Scientist: The target is the Lsr2-like DNA bridging protein, with this sequence: MADKLWEVSGTFVRNGAKREFNNVYSGKNADAAKSAAMKDYNTHVRAGYEKKVSYGKLSITKVEEWTKERARAFAKSKGF

The starting nanobody, numbered sequentially along its chain, is: EVQLVESGGGVVQPGGSLRLSCAASGFTFSNYFLYWYRQAAGIERELIASIPSPDFIDYVDSVKGRFTISRDNSENTMYLQMNSLRAEDTGLYYCAALGRSNFDNPNGEWHGYWGQGTLVTVSS

Computed backbone of the complex, before any changes:
């Protein structure tokens, strides 16, 4: 069974500024997608030490399955 | 610096085939949503195909069954195989890449890139 795509949304802190995100990850289910988002964020936290970028708390507020309609709307919302 | 370069456009007869390529430099495709767009004279650029991941491919109705999008992350290249071409497929074809996340971006913006386009002309 192929993985699904999931939109994971929430907030994070970069250099003291609170930011929103709505990123897309592969996973068999919502929990797998949430874990993928946490892993992705932790990679940036680790790289931030060398780049002198501080990353604060990641808060995931929503996990939704990504549909073809959502994918098209997402691209359009970013000017694509 | 990031670049997307399309190639493979040309002149073909109706019913013919072309294979477009989109090569990336300065970033890796694995962290990006990938798209093909086209623009005919006098109209807005339109999305025709997307491949957000190898398992999630989408086409607009006008190209379904005729066009196939694929990606080769090891070559940092995306492809569009176009079969059964029609006069209405004539236009400038662009590849585009949109970042999957904004974690790395200084202002929280979403980074996207466009190629310069490759011309496809379908005429007898």
């Amino acid at each position: 069974m192929a993985d699904k795509l999931w939109e994971v949304s929430g907030t994070f802190v970069r250099n003291g500024a609170k930011r929103e995100f709505n990123n897309v990850y592969s996973g068999k289910n919502a929990d797998a997608a949430k874990s993928a988002a946490m892993k992705d964020y932790n990679t940036h936290v680790r790289a931030g030490y060398e780049k002198k970028v501080s990353y604060g708390k990641l808060s995931i507020t929503k996990v939704e399955e990504w549909t073809k309609e959502r994918a098209r709307a997402f691209a359009k919302s970013k000017g694509f | 610096e990031v670049q997307l370069v399309e190639s493979g456009g040309g002149v073909v007869q109706p019913g013919g085939s072309l294979r477009l390529s989109c090569a990336a430099s300065g970033f890796t495709f694995s962290n990006y949503f990938l798209y093909w767009y086209r623009q005919a004279a006098g109209i807005e650029r339109e999305l025709i195909a997307s491949i957000p991941s190898p398992d999630f491919i989408d086409y607009v109705d006008s190209v379904k069954g005729r066009f196939t999008i694929s990606r080769d992350n090891s070559e940092n290249t995306m492809y569009l195989q176009m079969n059964s071409l029609r006069a209405e497929d004539t236009g400038l074809y662009y590849c585009a890449a949109l970042g999957r996340s904004n974690f790395d971006n200084p202002n929280g913006e979403w980074h996207g890139y466009w190629g310069q386009g490759t011309l496809v002309t379908v005429s007898s």

Colleague: Every structure and binding outcome here comes from computational prediction, not measurement.

Scientist: Are the binder mutations P52H and L98Y together favourable for binding?

Colleague: Yes, they are predicted to be strongly favourable, and this variant becomes the reference, the design we build on and compare against. In CDR2, Pro52 only grazes target Leu5, whereas His52 rests against target Leu5, Trp66 and Ala71 and hydrogen-bonds to the Ala71 backbone. In CDR3, Tyr98 keeps leucine's contacts with target Phe74 and Lys78 but gives up Phe80. Histidine plausibly fills space that proline leaves empty, though neither mutation can be credited alone.

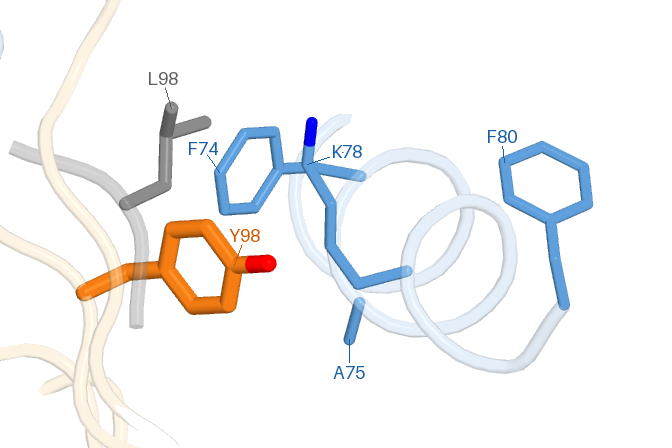
L98Y, with the old side chain in gray, the new one in orange, and target Phe74, Ala75, Lys78 and Phe80 in blue. Dashes in these pictures mark polar contacts in a single prediction; the description keeps to bonds found in a majority of the models.

Scientist: If the reference acquires Y98W, R100I, F103P and W110V, which way does binding move?

Colleague: Sharply downward, most likely, with no reliable pose predicted. All these positions lie in CDR3. In the reference, Phe103 nestles among target Phe12, Phe21, Asp40, Tyr41, His44 and Leu58, while its backbone hydrogen-bonds to target Tyr55. Binder Arg100 pairs backbones with target Val24, and binder Tyr98 and Trp110 both meet target Phe74. Proline could both empty the pocket and distort the loop, but that is an inference.

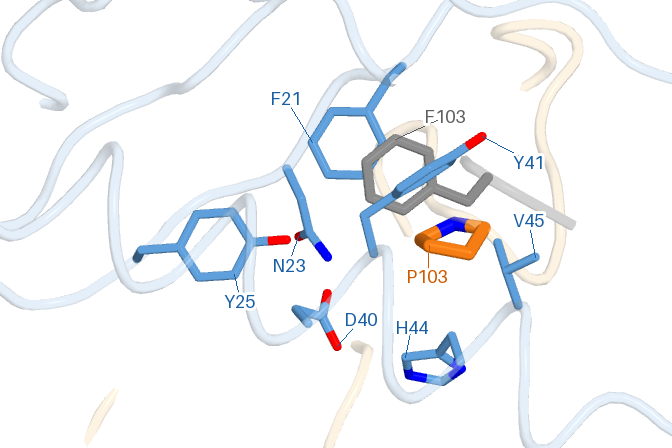
F103P beside target Phe21, Asp40, Tyr41 and His44.

Scientist: What is the verdict on R100K, S101T, N102Q and F103S: tighter, looser or the same?

Colleague: Much looser, by prediction, and the binder cannot be placed with confidence. In the reference, Ser101 hydrogen-bonds to target Asn23 and Asp40, and Asn102 lies against target Phe21. The first three mutations are chemically conservative, so I suspect the exchange of Phe103's ring for a small polar group, although even mild changes could upset this closely fitted stretch.

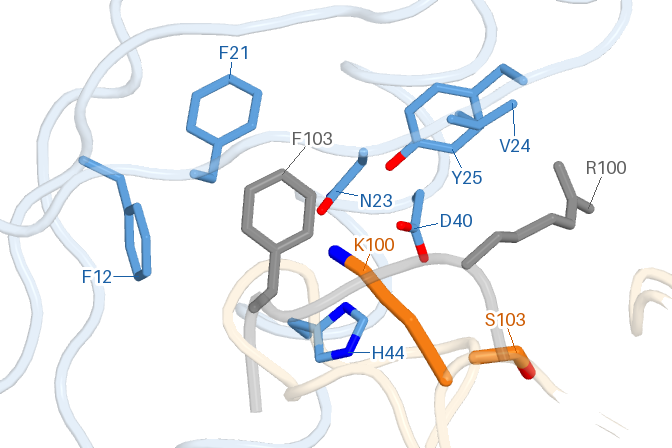
F103S and R100K, overlaid on the reference pose, near target Phe12, Phe21, Val24 and His44.

Scientist: Would Y98M with W110R be a favourable change?

Colleague: No, the prediction is unfavourable. Met98 still reaches target Phe74 and Lys78. Arg110 retains tryptophan's hydrogen bond to the target Asn22 backbone and its contact with Phe74, but loses the packing against target Asn23, Val24 and Trp66. Swapping aromatic rings for flexible chains may loosen the fit, though the two effects cannot be separated.

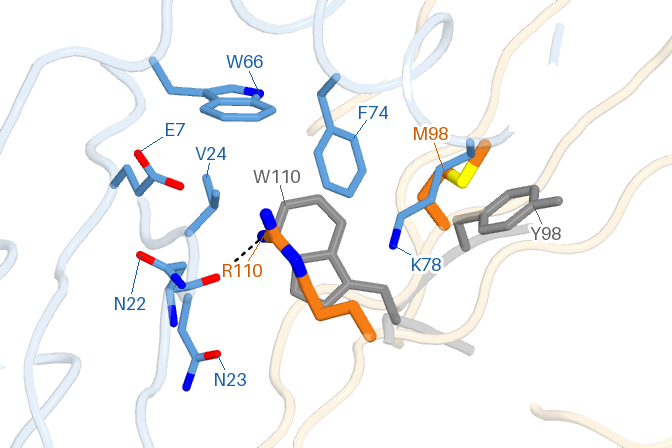
W110R and Y98M with target Asn22, Val24, Trp66, Phe74 and Lys78.

Scientist: Suppose the reference takes on D58P and D104G. Where does binding go?

Colleague: A long way down, in the prediction. Asp58 in CDR2 forms a salt bridge with target Arg72, whereas proline makes no lasting contact. Asp104 in CDR3 hydrogen-bonds to target His44 and Tyr55, which glycine merely brushes. Losing these polar interactions may be costly, and both new residues could also change the shapes the backbone prefers.

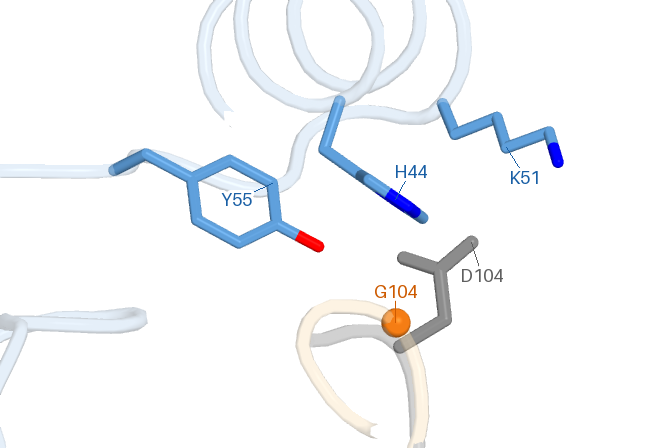
D104G near target His44, Lys51 and Tyr55.

Scientist: Tighter, looser or the same with F33W, H52F, D58E and F103N?

Colleague: Far looser is the expectation, and no dependable pose emerges. In the reference, Phe33 of CDR1 sits against target Val24 and Trp66, where tryptophan might be too bulky. Binder Phe52 lacks histidine's hydrogen-bonding groups, Glu58 lengthens the side chain that pairs with target Arg72, and Asn103 offers an amide to a largely aromatic pocket. Any of these could contribute.

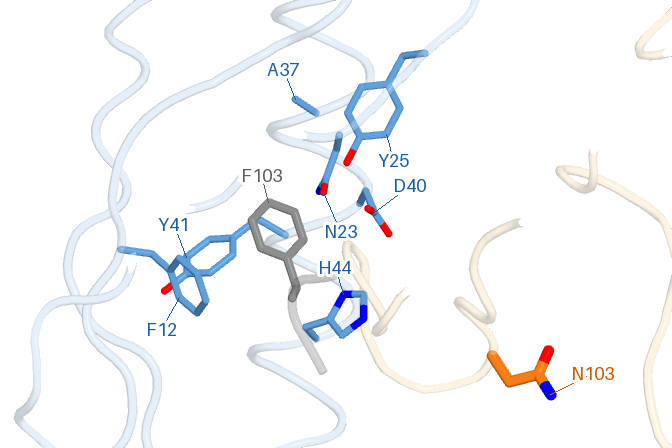
F103N, superimposed on the reference pose, among target Phe12, Asp40, Tyr41 and His44.

Scientist: Do S53T, D55S, F56H and N102D favour binding?

Colleague: No, they are computed to be very unfavourable, with no convincing pose even though binder Phe103 remains. In the reference, Ser53 hardly meets the target, Asp55 contacts target Ala2 and Asp3, and Phe56 covers target Leu5, Lys68 and Ala71. A more polar histidine may suit that last patch poorly, while binder Asp102 would bring a charge next to target Phe21.

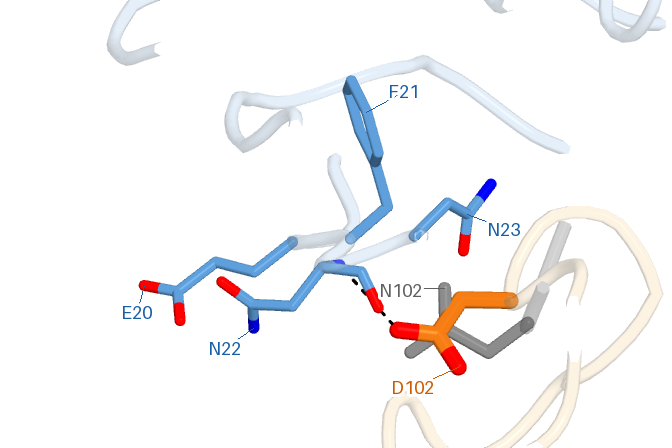
N102D alongside target Glu20, Phe21, Asn22 and Asn23.

Scientist: In which direction would N107G and W110R move binding?

Colleague: Downward, according to the model. In CDR3, Asn107 has no stable partner on the target, and Gly107 only skims target Arg19. Binder Arg110 again holds on to target Asn22 and Phe74 while surrendering Asn23, Val24 and Trp66. That lost packing may matter in this setting, or glycine may make the loop too mobile.

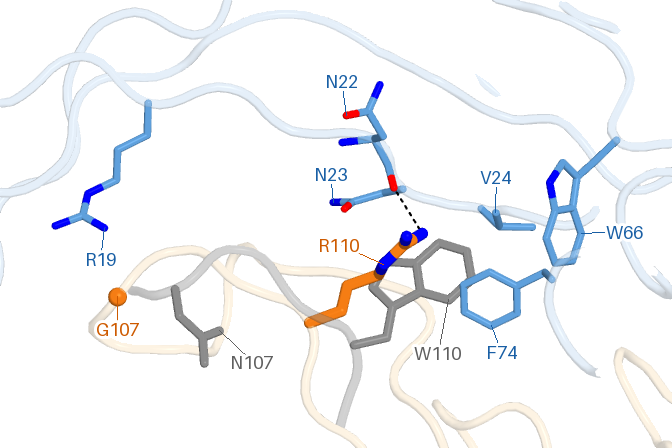
W110R and N107G with target Arg19, Asn22, Val24, Trp66 and Phe74.

Scientist: Your verdict on Y98V with F103Q?

Colleague: Much looser predicted binding, without a trustworthy pose. Valine has less reach than binder Tyr98, which spans target Phe74 and Lys78. Glutamine has reasonable length, but lacks the flat, nonpolar face that binder Phe103 presents to target Phe12, Phe21 and Tyr41. Both mutations probably sacrifice packing.

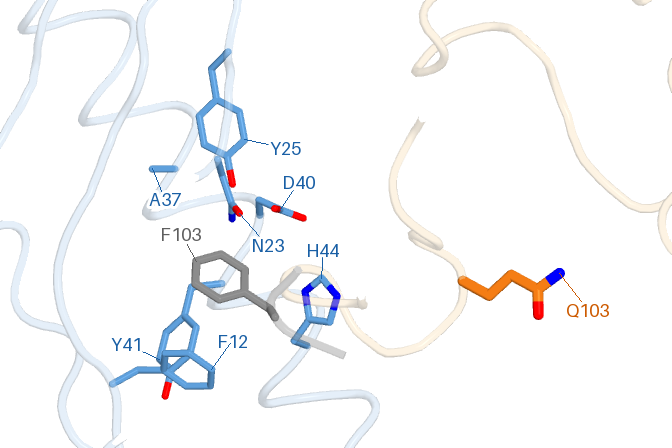
F103Q, placed on the reference pose, beside target Phe12, Asp40, Tyr41 and His44.

Scientist: Is the combination of H52Q, N102H, F103Y and D104N favourable?

Colleague: No, it is modelled as strongly unfavourable, and the binder's placement is uncertain. Tyr103 keeps an aromatic ring, but its hydroxyl may lack room or a partner in the pocket. The variant also removes binder His52's ring from target Trp66 and alters the residues facing target Phe21 and His44, so tyrosine cannot take the blame by itself.

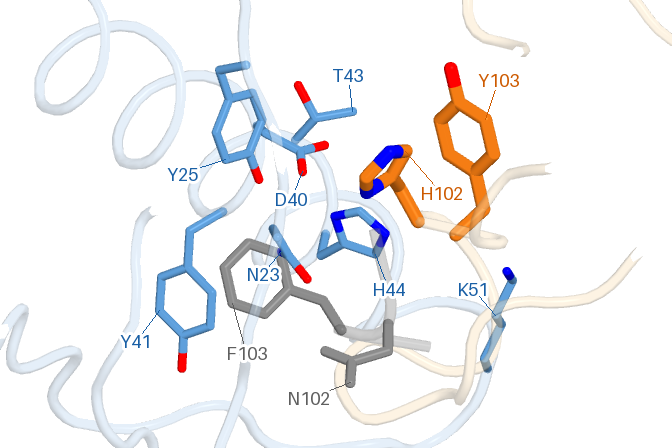
F103Y and N102H, overlaid on the reference pose, near target Asn23, Asp40, Tyr41 and His44.

Scientist: If the reference gains N105S, W110R, H111K and G112S, which way does binding go?

Colleague: Upward, the prediction says, and this variant becomes the new reference. Within CDR3, Ser105 makes a backbone hydrogen bond to target Arg19, where Asn105 has no consistent contact. Positions 111 and 112 make no steady contact before or after, and Arg110 sheds the same packing as earlier. Elsewhere, binder Tyr98 gains a hydrogen bond to target Lys78, binder Phe33 reaches target Phe74, and binder Asn102 reaches target Phe12, while binder Asp104 loses its hydrogen bonds. The loop may be settling differently. Since W110R also appears in two poorer variants, arginine itself is not shown to help.

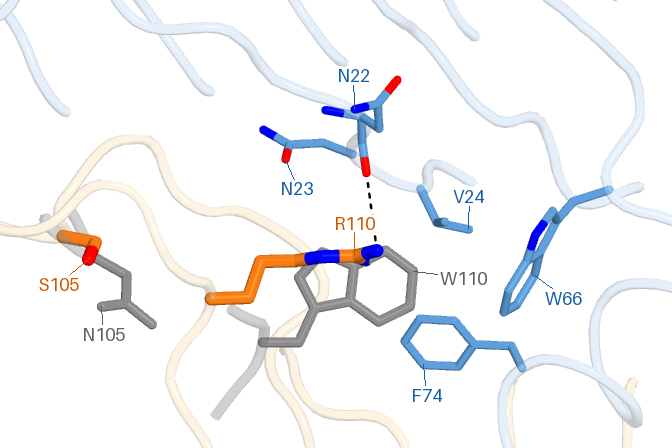
W110R and N105S with target Asn22, Asn23, Val24, Trp66 and Phe74.

Scientist: Against that reference, are D104R and P106L tighter, looser or the same?

Colleague: Far looser, as computed. Arg104 touches and hydrogen-bonds to target His44, which Asp104 now only grazes, but it brings a positive charge close to target Lys51. Leu106 preserves proline's backbone bond to target Arg19. Binder Ser101 also loses its bond to target Asp40, as does binder Tyr98 with target Lys78. Charge repulsion and a less rigid loop are both plausible causes.

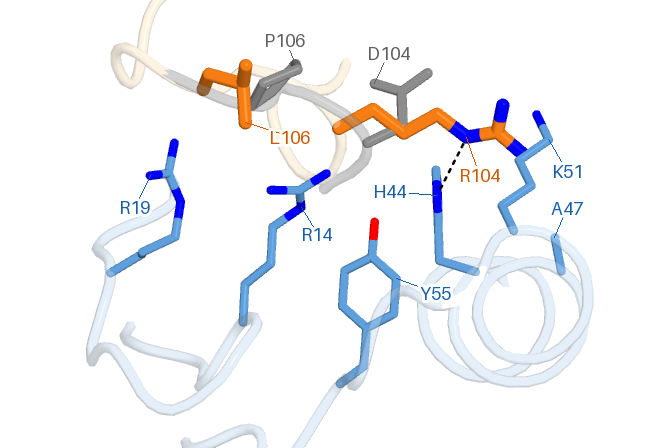
D104R and P106L near target Arg14, Arg19, His44 and Lys51.

Scientist: Would you call F33D with N102S favourable?

Colleague: No, it is predicted to be unfavourable. Binder Phe33 lies against target Val24, Trp66 and Phe74, a nonpolar patch that aspartate fails to engage. Ser102 keeps the backbone bond to target Asn23 and adds a side-chain bond there, but forfeits asparagine's contacts with target Phe12, Glu20 and Phe21. The new hydrogen bonding apparently does not repay what is lost.

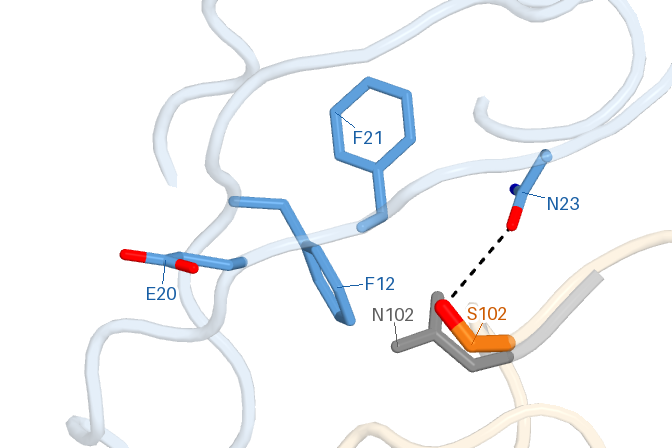
N102S beside target Phe12, Glu20, Phe21 and Asn23.

Scientist: Where would D55S, Y59N, S101Y and N102R take binding?

Colleague: Steeply downward, in the model. In CDR2, Ser55 has only a faint contact with target Ala2, where aspartate packs, and Asn59 retains the backbone bond to target Arg72. In CDR3, Tyr101 loses serine's bond to target Asp40 and takes over target Phe12 and Phe21 from position 102, where arginine finds no stable partner. The bulky tyrosine may be displacing its neighbour.

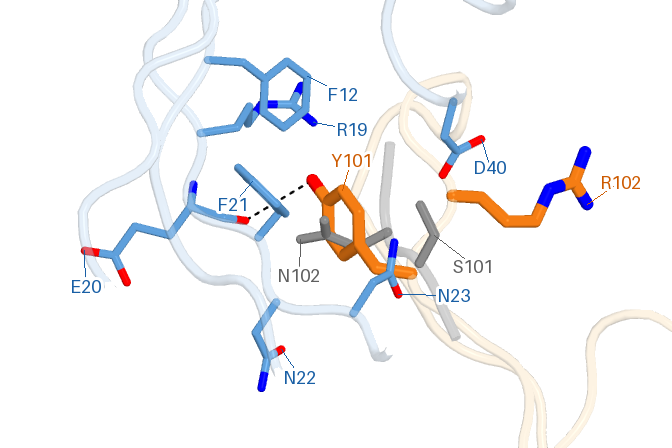
S101Y and N102R with target Phe12, Phe21, Asn23 and Asp40.

Scientist: How do you judge D55Y, F56D, P106D and G108E: tighter, looser or unchanged?

Colleague: The prediction is much looser. Binder Tyr55 keeps the contact with target Ala2, but Asp56 retains only target Leu5, losing phenylalanine's hold on Thr67, Lys68 and Ala71. In CDR3, Asp106 adds a salt bridge to target Arg14, and Glu108 engages target Arg19 and the Glu20 backbone, where glycine scarcely makes contact. Losing the aromatic cover, or proline's rigidity, may outweigh those gains.

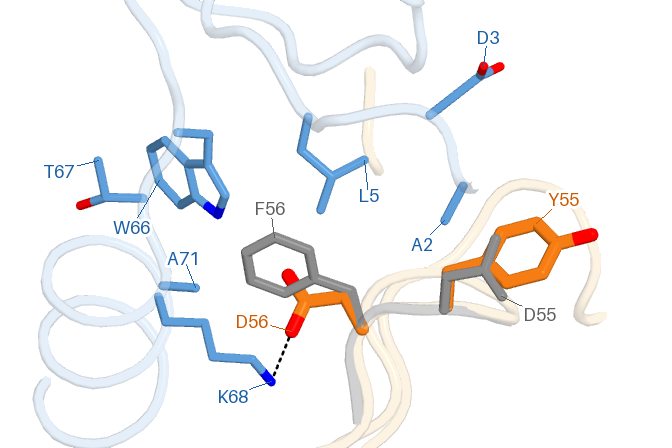
F56D and D55Y near target Ala2, Leu5, Thr67, Lys68 and Ala71.

Scientist: Is H52I with S105R favourable for binding?

Colleague: No, it is expected to be highly unfavourable. Ile52 touches target Leu5 but misses Trp66 and Ala71, suggesting that a branched chain fits here less well than histidine's flat ring. Arg105 loses serine's backbone bond to target Arg19 and only brushes target Arg14, in a positively charged neighbourhood that may not welcome another arginine.

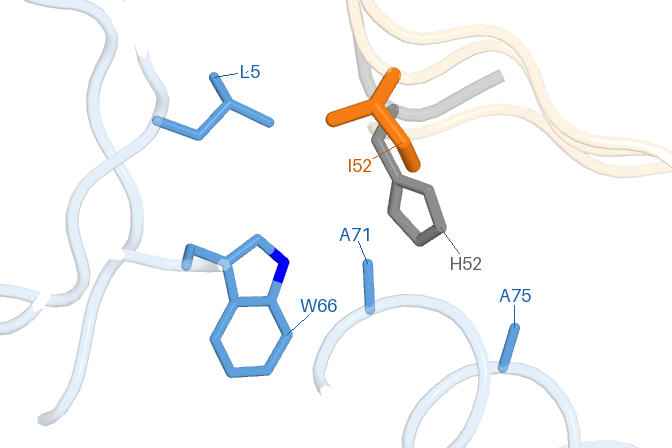
H52I among target Leu5, Trp66, Ala71 and Ala75.

Scientist: With Y35W and D104W added to the reference, which way does binding shift?

Colleague: Far downward, by prediction. In CDR1, Trp35 extends tyrosine's contact with target Ala75 to Phe74 and Lys78, and Trp104 in CDR3 settles against target His44, which aspartate only skims. Meanwhile, binder His52, Asn102 and Trp114 lose target Trp66, Phe12 and Lys78, respectively. The large rings may nudge other residues out of place, but the contacts do not clearly explain so large a drop.

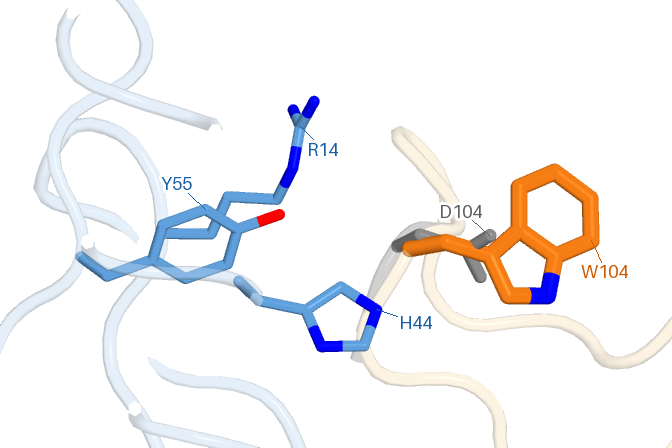
D104W beside target Arg14, His44 and Tyr55.

Scientist: What is the verdict on F56W, Y98E, N102H and F103T?

Colleague: Far looser in the computation, with no credible pose. Thr103 is probably too small for phenylalanine's pocket. Glu98 might attract target Lys78, but removes the ring that meets target Phe74. Trp56 and His102 add bulk where the reference already fits against target Leu5 and Phe21, respectively. Their separate effects remain unknown.

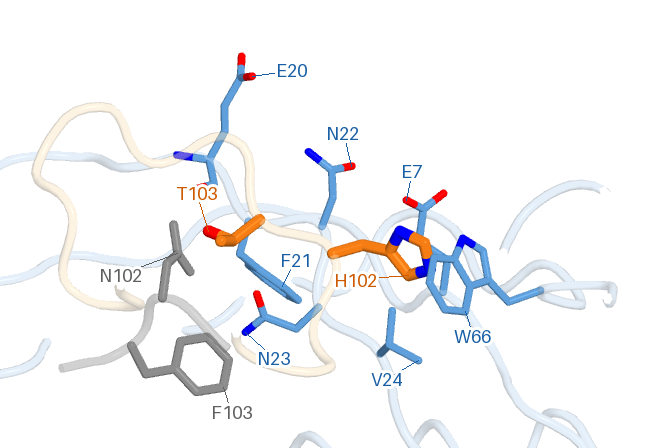
F103T and N102H, superimposed on the reference pose, with target Glu20, Phe21, Asn22 and Asn23.

Scientist: Which design comes out best overall?

Colleague: The one carrying P52H, L98Y, N105S, W110R, H111K and G112S. It is predicted to bind far better than the starting nanobody, with moderate confidence in its interface. Its sequence is: EVQLVESGGGVVQPGGSLRLSCAASGFTFSNYFLYWYRQAAGIERELIASIHSPDFIDYVDSVKGRFTISRDNSENTMYLQMNSLRAEDTGLYYCAAYGRSNFDSPNGERKSYWGQGTLVTVSS

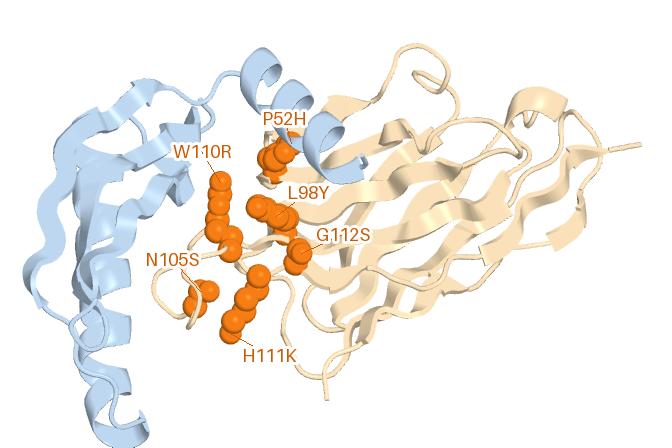
The whole final complex, with the target in pale blue, the binder in pale orange and side chains that differ from the start as orange spheres.

Scientist: So what does this target want from a binder?

Colleague: The predictions favour a CDR3 that sets Phe103 into the pocket lined by target Phe12, Phe21, Tyr41 and His44. Every variant replacing it lacks a reliable pose, although each carries other mutations too. Beside it, they favour compact polar residues, Ser101 and Asn102, bonding to target Asn23, with backbone bonds from binder position 100 to target Val24 and from Ser105 and Pro106 to target Arg19.

They also favour rings over the target surface formed by Leu5, Val24, Trp66, Ala71, Phe74 and Lys78, supplied by binder Phe33, His52, Phe56 and Tyr98, along with an acidic Asp58 facing target Arg72.

Variants fare poorly in the predictions when they put aspartate at binder position 33 or 56, arginine at 104 or 105, or extra bulk at 35, 101 or 104. Because the mutations come in groups, these preferences are inferences, but they suggest that new contacts are seldom worth disturbing the existing aromatic packing or the fit of CDR3.